Mutations in a nanobody directed at an archaeal ArsR-type helix-turn-helix protein

A lone tyrosine is the only aromatic residue in the site considered here, a mostly helical surface where aliphatic side chains lie among basic and acidic ones. The target is an HTH arsR-type domain-containing protein from a Thermoprotei archaeon, and the sequence may represent one domain of it. The binder is a nanobody. All structures, and every gain, loss or lack of change described below, come from computation rather than measurement.

Target sequence: MPEKILSVTEALRNPRRRLIVSYLIERLEVPFSKLARELNMSAGTLYNHLAILLRVGLINMYRKRGRVFVRINEELLINKRVNKCVSSV

Starting nanobody: QVQLVESGGGLVQAGGSLRLSCAASGITSSIIQIGWYRQAPGKERELVAGINDIFDFTYYADSVKGRFTISRDNAKNTVYLQMNSLKPEDTAVYYCAAKLLLRTPKTYWGQGTQVTVSS

Predicted structure:
């Protein structure tokens, strides 16, 4: 059953989703199969986590040349960093 | 220039502990995340543990969770990896890496420190 997660904060309470996001921040874009292999996750488990990350806007998924790719949402990272700096003033 | 200098590696018996340090200097931009990777002979470099500064969380590879602890001192330019209950499988060169927010995000790597765990 998919969790009803509506926010980035909720999505990142899970350690495996933290690991996925951190890996994607390093690589920016990676094929789904490589991500599963590198993080030692079954395709089903990885897909369930990615669905949550997609819903909250942390990643994008798309097909390229017949392969599924996963990419970090760089715009969100930049916006979150800017807001964090503004908030601390 | 940005420099990352690792220290604390060495030879240790299985079940032992080591503490790695990563001193970062020359930082001129915001850090997105900073942490540790490792590479064993004949294997690809793999993520071990780190700190994400965007969303303020720590992360660990499943293989080290519960045994390794990442921390940062109050000066925030030094990151530590406490490695407990070491196994021969943990033998690798350990690299510190920092992802900085520039026009294009860029990763800086240290030169690495050898960790060897004997049985």
């Amino acid at each position: 059953m998919p969790e009803k997660i509506l926010s980035v904060t909720e999505a990142l309470r899970n350690p495996r989703r933290r690991l996925i996001v951190s890996y994607l921040i390093e690589r920016l874009e990676v094929p789904f199969s490589k991500l599963a292999r590198e993080l030692n996750m079954s395709a089903g488990t990885l897909y369930n986590h990615l669905a949550i990350l997609l819903r909250v806007g942390l990643i994008n998924m798309y097909r390229k040349r017949g392969r599924v790719f996963v990419r970090i949402n760089e715009e969100l990272l930049i916006n979150k960093r800017v807001n964090k700096c503004v908030s601390s003033v | 220039q940005v420099q990352l200098v690792e220290s604390g590696g060495g030879l240790v018996q299985a079940g032992g502990s080591l503490r790695l340090s990563c001193a970062a200097s020359g930082i001129t931009s915001s850090i997105i995340q900073i942490g540790w990777y490792r590479q064993a002979p004949g294997k690809e470099r793999e993520l071990v543990a780190g700190i994400n500064d965007i969303f303020d969380f720590t992360y660990y590879a499943d293989s080290v969770k519960g045994r390794f602890t990442i921390s940062r001192d109050n000066a925030k330019n030094t990151v530590y990896l406490q490695m407990n209950s070491l196994k021969p499988e943990d033998t690798a060169v350990y690299y510190c890496a920092a992802k900085l927010l520039l026009r294009t995000p860029k990763t800086y790597w240290g030169q690495g420190t050898q960790v060897t765990v004997s049985s």

Residues are numbered sequentially along each chain, without an antibody numbering scheme. In the starting model, the nanobody's CDR1 lies against target Ser22, Ile25 and Arg81, its CDR2 runs from target Arg18 across Leu12 to Lys84, and its CDR3 reaches target Glu26. Framework Leu47 rests on the target's tyrosine, Tyr23. Each trial mutates the best design so far and is compared with it.

Trial 1 puts isoleucine in place of Gln33 in the nanobody's CDR1, and predicted binding is far weaker. The glutamine hydrogen-bonds to the backbone of target Ser22 and packs against Ser22 and Ile25, whereas the mutant has no reliably modelled position on the target. Isoleucine has no polar group, so losing the hydrogen bond is a plausible cause.

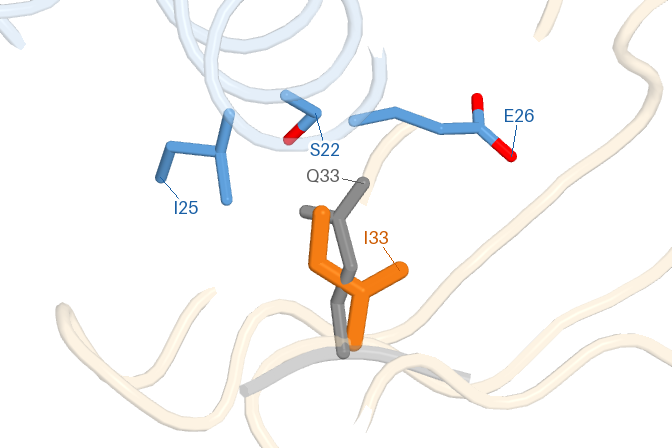
Isoleucine in place of Gln33 near target Ser22, Ile25 and Glu26, with the old side chain gray, the new one orange and target residues blue. These views use one predicted model apiece and draw its polar contacts as dashes; the description keeps to bonds found in a majority of the models.

In trial 2, tyrosine in place of Phe57 in CDR2 is predicted to be severely damaging. The phenylalanine lies against target Leu12 and Arg18, and no dependable complex emerges for the mutant. Tyrosine adds only a hydroxyl, which suggests that this spot has little room for a polar group on the ring.

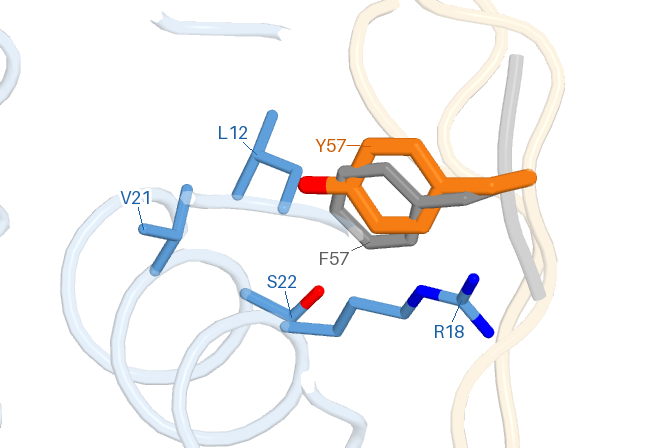
Tyrosine in place of Phe57, overlaid on the earlier pose, with target Leu12, Arg18, Val21 and Ser22.

Trial 3 combines two CDR1 mutations, aspartate in place of Ile31 and glutamate in place of Gln33, and the design ranks far lower. Ile31 only grazes target Arg81, while Gln33 holds the bond to the Ser22 backbone. Glutamate keeps the shape of glutamine but cannot donate a hydrogen bond when charged. That may matter, although the mutant's placement is uncertain and the two effects cannot be separated.

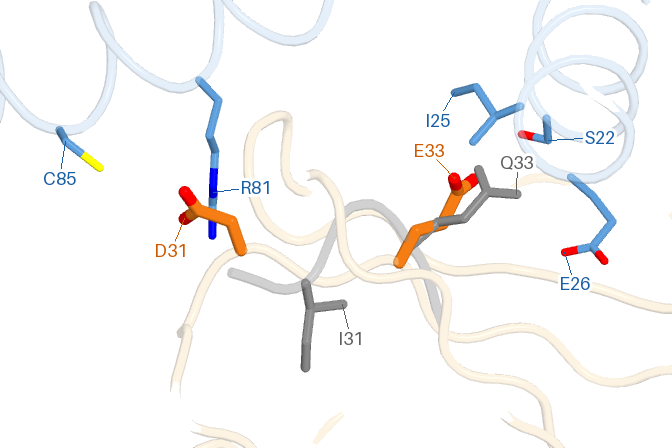
Aspartate in place of Ile31 and glutamate in place of Gln33, overlaid on the earlier pose, with target Ser22, Ile25, Glu26 and Arg81.

With serine in place of the nanobody's Phe57 in trial 4, the predicted effect is strongly negative. No trustworthy binding geometry is found. A small polar side chain probably cannot cover target Leu12 and the stem of Arg18 as the ring does.

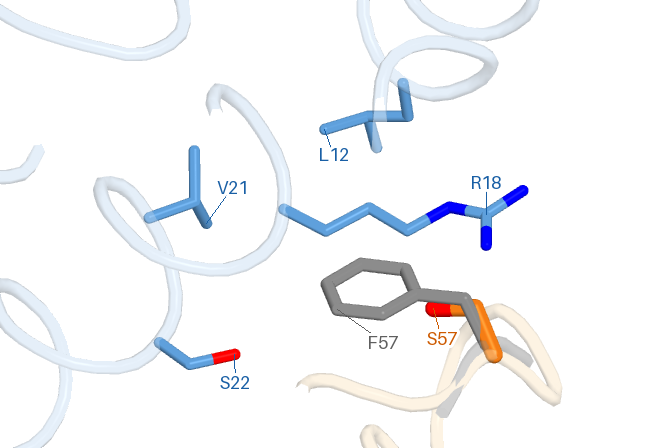
Serine in place of Phe57, overlaid on the earlier pose, with target Leu12, Arg18, Val21 and Ser22.

Trial 5 introduces serine in place of Thr107 in CDR3, and predicted binding is stronger. Threonine both packs against target Glu26 and hydrogen-bonds to it; serine, one methyl smaller, keeps only the bond. Elsewhere, nanobody Leu101 gains contact with target Ile78, and nanobody Tyr59 loses contact with target Leu19. Removing the methyl may let CDR3 settle differently, though the contacts do not establish this. The mutant becomes the best design so far.

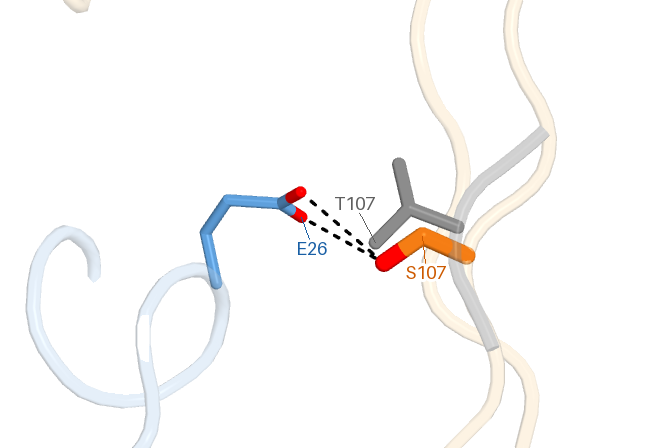
Serine in place of Thr107, beside target Glu26.

Trial 6 pairs glutamate in place of Gln33 with tyrosine in place of Thr58 in CDR2, a combination predicted to be highly damaging. In the best design so far, Gln33 bonds to both the backbone and side chain of target Ser22, while Thr58 has only marginal contact with target Arg18. The mutant cannot be placed with confidence. Glutamate at position 33 is shared with trial 3 and so is suspect, but neither trial tests it alone.

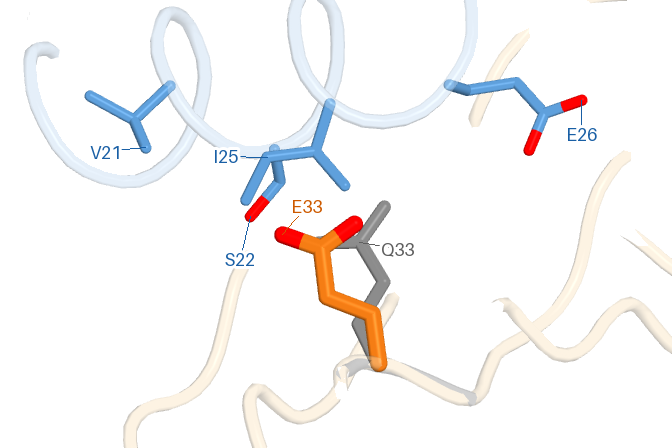
Glutamate in place of Gln33, overlaid on the earlier pose, with target Val21, Ser22, Ile25 and Glu26.

In trial 7, aspartate in place of the nanobody's Gln33 ranks far lower. Again the complex is poorly defined. Aspartate is shorter, lacks the amide donor and would bring negative charge near target Glu26. Together with the isoleucine result, this suggests that target Ser22 favors a neutral hydrogen-bond donor with the reach of glutamine.

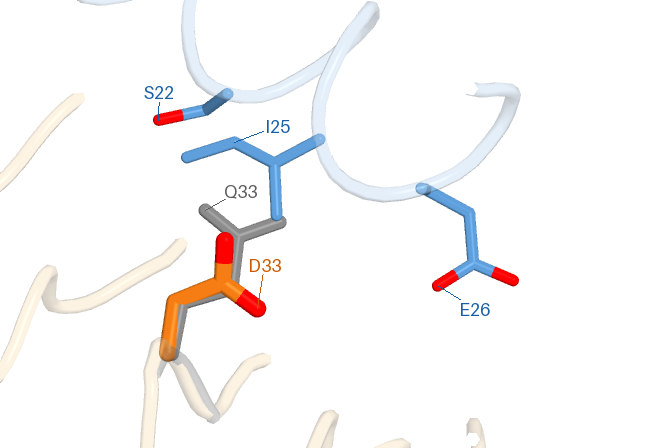
Aspartate in place of Gln33, overlaid on the earlier pose, with target Ser22, Ile25 and Glu26.

Trial 8 places tyrosine in CDR1 in place of Ile32, and predicted binding is weaker. Isoleucine contacts target Ile25, whereas the ring lies against Leu77, Ile78 and Arg81. Nanobody Ile54 and Pro105 gain contact with target Leu77 and Ile78, respectively, and the backbone of nanobody Thr58 bonds to target Arg18. However, nanobody Lys99 loses its hydrogen bond to the backbone of target Glu26. The losses around Ile25 and Glu26 may outweigh the added packing, but the contacts alone do not explain the decline.

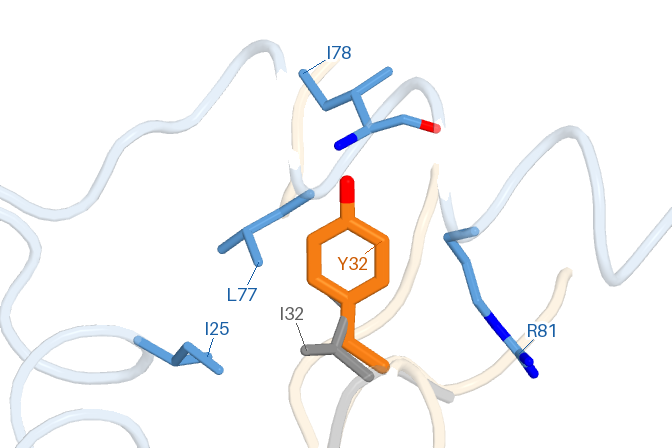
Tyrosine in place of Ile32, with target Ile25, Leu77, Ile78 and Arg81.

For arginine in place of Pro105 in CDR3, tested in trial 9, the predicted effect is positive. Proline scarcely reaches target Glu74, but arginine forms a salt bridge with it and packs against Leu28, so both length and charge could contribute. Nanobody Tyr59 regains target Leu19, while nanobody Ser30, Ile32 and Leu47 lose packing against target Arg81, Ile25 and Ser22, respectively. Arg105 joins Ser107 in the best design so far.

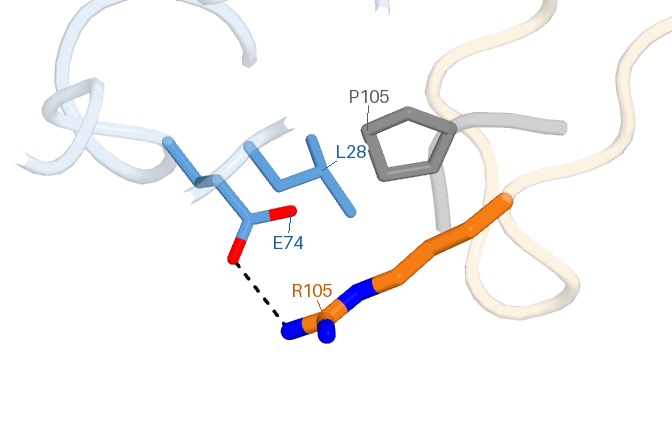
Arginine in place of Pro105, with target Leu28 and Glu74.

Trial 10 alters CDR2 with threonine in place of Ile54 and valine in place of Phe55, and predicted binding is much weaker. Ile54 rests on target Lys80 and Arg81, and Phe55 sits among Val8, Leu12, Leu58, Leu76, Leu77 and Lys80. The mutant yields no credible pose. Both replacements reduce nonpolar surface, which probably leaves this patch underfilled, though their separate shares are unknown.

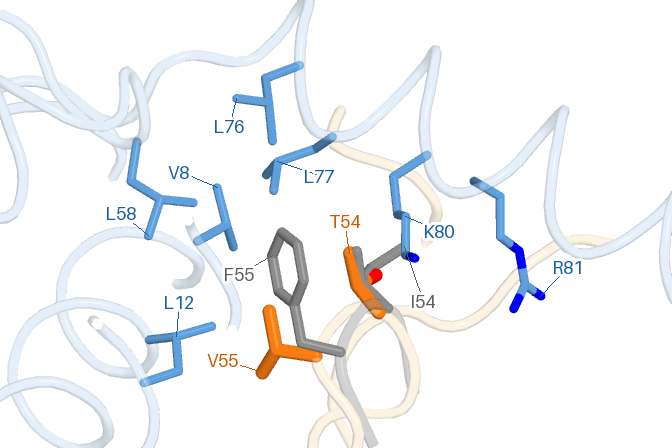
Threonine in place of Ile54 and valine in place of Phe55, overlaid on the earlier pose, with target Val8, Leu12, Leu58, Leu76, Leu77, Lys80 and Arg81.

Trial 11 returns to tyrosine in place of the nanobody's Phe57, now alongside Arg105 and Ser107, and the design ranks far lower. Phenylalanine's packing on target Leu12 and Arg18 again gives way to an uncertain arrangement. The CDR3 mutations evidently do not offset the added hydroxyl.

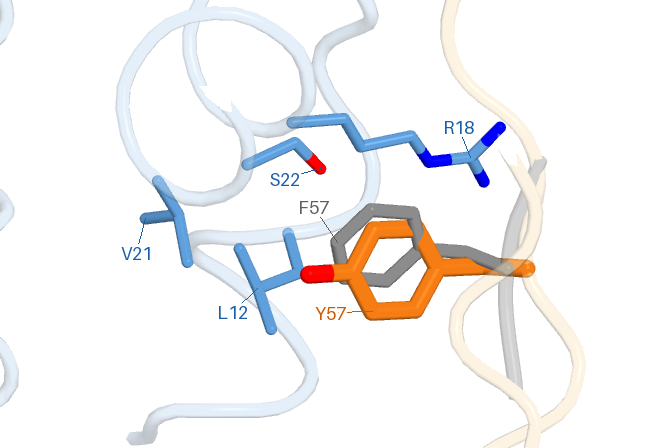
Tyrosine in place of Phe57, overlaid on the earlier pose, with target Leu12, Arg18, Val21 and Ser22.

In trial 12, leucine in place of Ile54 together with methionine in place of Arg105 is predicted to be advantageous. Nanobody Leu54 keeps contact with target Lys80 and Arg81 and adds Leu77. Met105 gives up the salt bridge but packs against target Ile25, Leu28, Glu74 and Leu77. Nanobody Lys99 gains a bond to the target's Glu26 backbone, and the backbone of nanobody Leu101 bonds to target Arg81. Nanobody Leu47 recovers target Ser22, while Tyr59 loses Leu19. Broader nonpolar packing around Leu77 may more than repay the lost charge pair, although neither mutation can be credited alone. Both are carried forward.

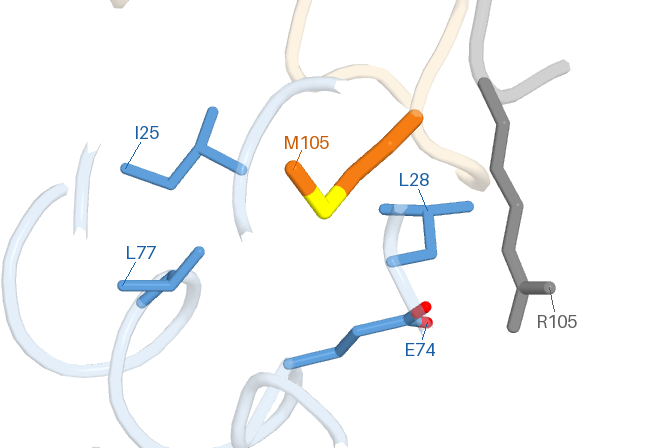
Methionine in place of Arg105, with target Ile25, Leu28, Glu74 and Leu77.

Trial 13 tests serine in place of the nanobody's Phe55, with a strongly negative predicted effect. The ring occupies the hollow lined by target Val8, Leu12, Leu58, Leu76, Leu77 and Lys80, and without it the binder has no well-defined placement. This single mutation supports the inference from trial 10 that the hollow needs a large hydrophobic group.

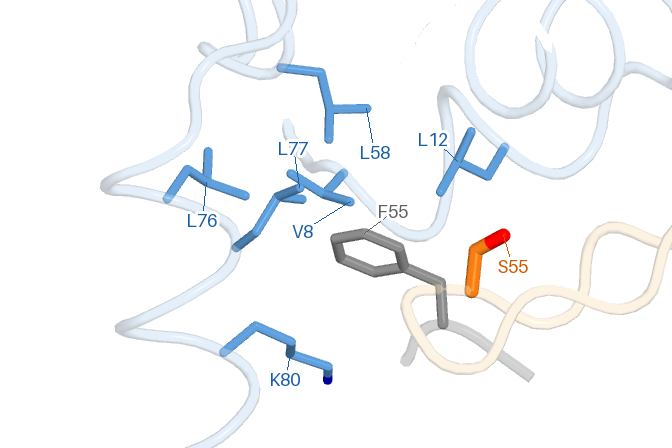
Serine in place of Phe55, overlaid on the earlier pose, with target Val8, Leu12, Leu58, Leu76, Leu77 and Lys80.

In trial 14, phenylalanine in place of Tyr59 in CDR2 is predicted to be tolerated, ranking about the same. Both rings pack against target Arg18 and Ser22, so the hydroxyl appears dispensable. The best design so far retains tyrosine.

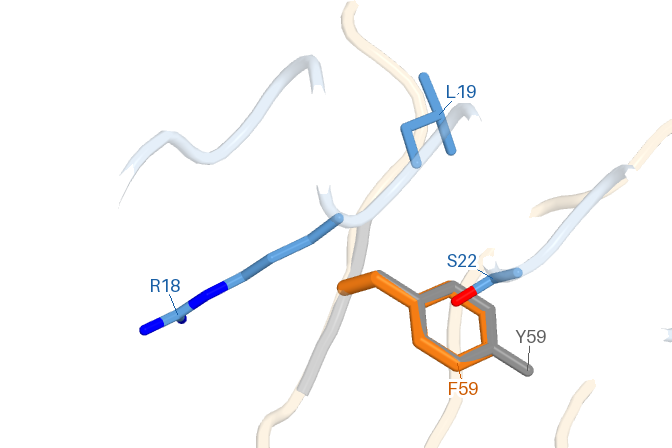
Phenylalanine in place of Tyr59, with target Arg18, Leu19 and Ser22.

With glutamine in place of the nanobody's Tyr59 in trial 15, predicted binding is far weaker. The modelled complex becomes unreliable. Since either aromatic residue serves here, the likely loss is the broad ring surface against target Arg18 and Ser22, which a flexible amide does not supply.

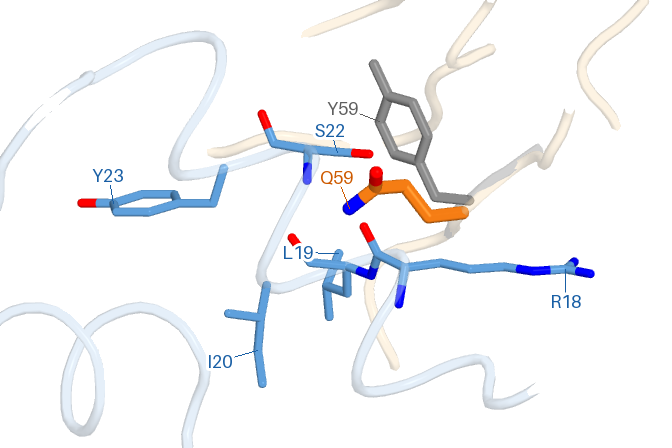
Glutamine in place of Tyr59, overlaid on the earlier pose, with target Arg18, Leu19, Ile20, Ser22 and Tyr23.

Trial 16 uses histidine in place of the nanobody's Phe57, and the mutation is predicted to be very damaging. No convincing complex is obtained. Histidine is aromatic, but smaller and more polar. All three replacements tried here add polarity, suggesting that the surface at target Leu12 and Arg18 prefers a wholly nonpolar ring.

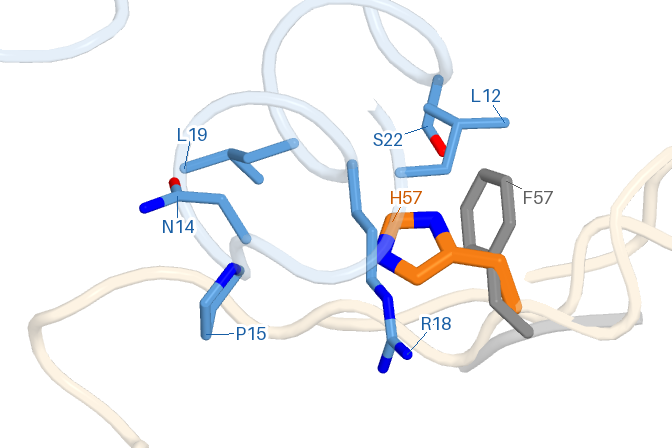
Histidine in place of Phe57, overlaid on the earlier pose, with target Leu12, Pro15, Arg18, Leu19 and Ser22.

The best design overall comes from trial 12 and carries leucine in place of Ile54, methionine in place of Pro105 and serine in place of Thr107. It ranks far higher than the starting nanobody, and its interface is predicted with confidence.

Final nanobody: QVQLVESGGGLVQAGGSLRLSCAASGITSSIIQIGWYRQAPGKERELVAGINDLFDFTYYADSVKGRFTISRDNAKNTVYLQMNSLKPEDTAVYYCAAKLLLRTMKSYWGQGTQVTVSS

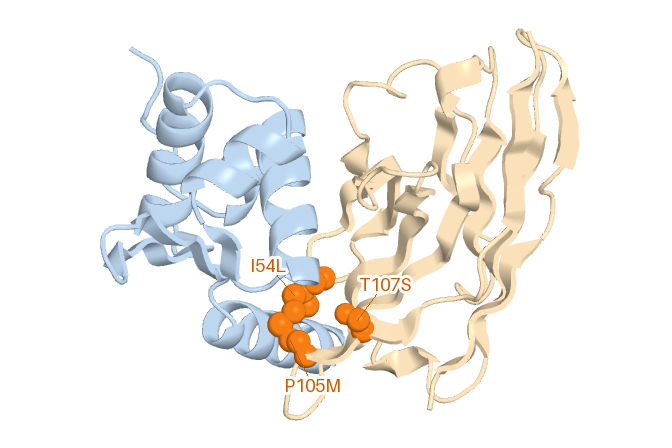
The whole final complex, with the target pale blue, the nanobody pale orange and side chains that differ from the start as orange spheres.

For this target, the predictions favor a binder built around three CDR2 rings and a CDR1 amide. Phenylalanine at binder position 55 fills the hydrophobic hollow around target Leu12 and Leu77, phenylalanine at 57 covers Leu12 and Arg18, and tyrosine or phenylalanine at 59 lies on Arg18 and Ser22. Glutamine at 33 supplies hydrogen bonds to target Ser22.

Around this core, the predictions favor serine at binder position 107 to bond with target Glu26, and a long side chain at 105 reaching Leu28 and Glu74, best as methionine paired with leucine at 54. Binder Lys99 and Leu101 add contacts along target Ile25, Glu26, Leu77, Ile78 and Arg81. Binder Glu44, Asp56 and Asp62 form salt bridges with target Lys34, Lys84 and Arg16, respectively, though none of these positions is varied. The changes to avoid, by these predictions, are acidic or aliphatic replacements at binder position 33, small residues at 55, polar groups at 57, loss of the ring at 59 and a bulky tyrosine at 32.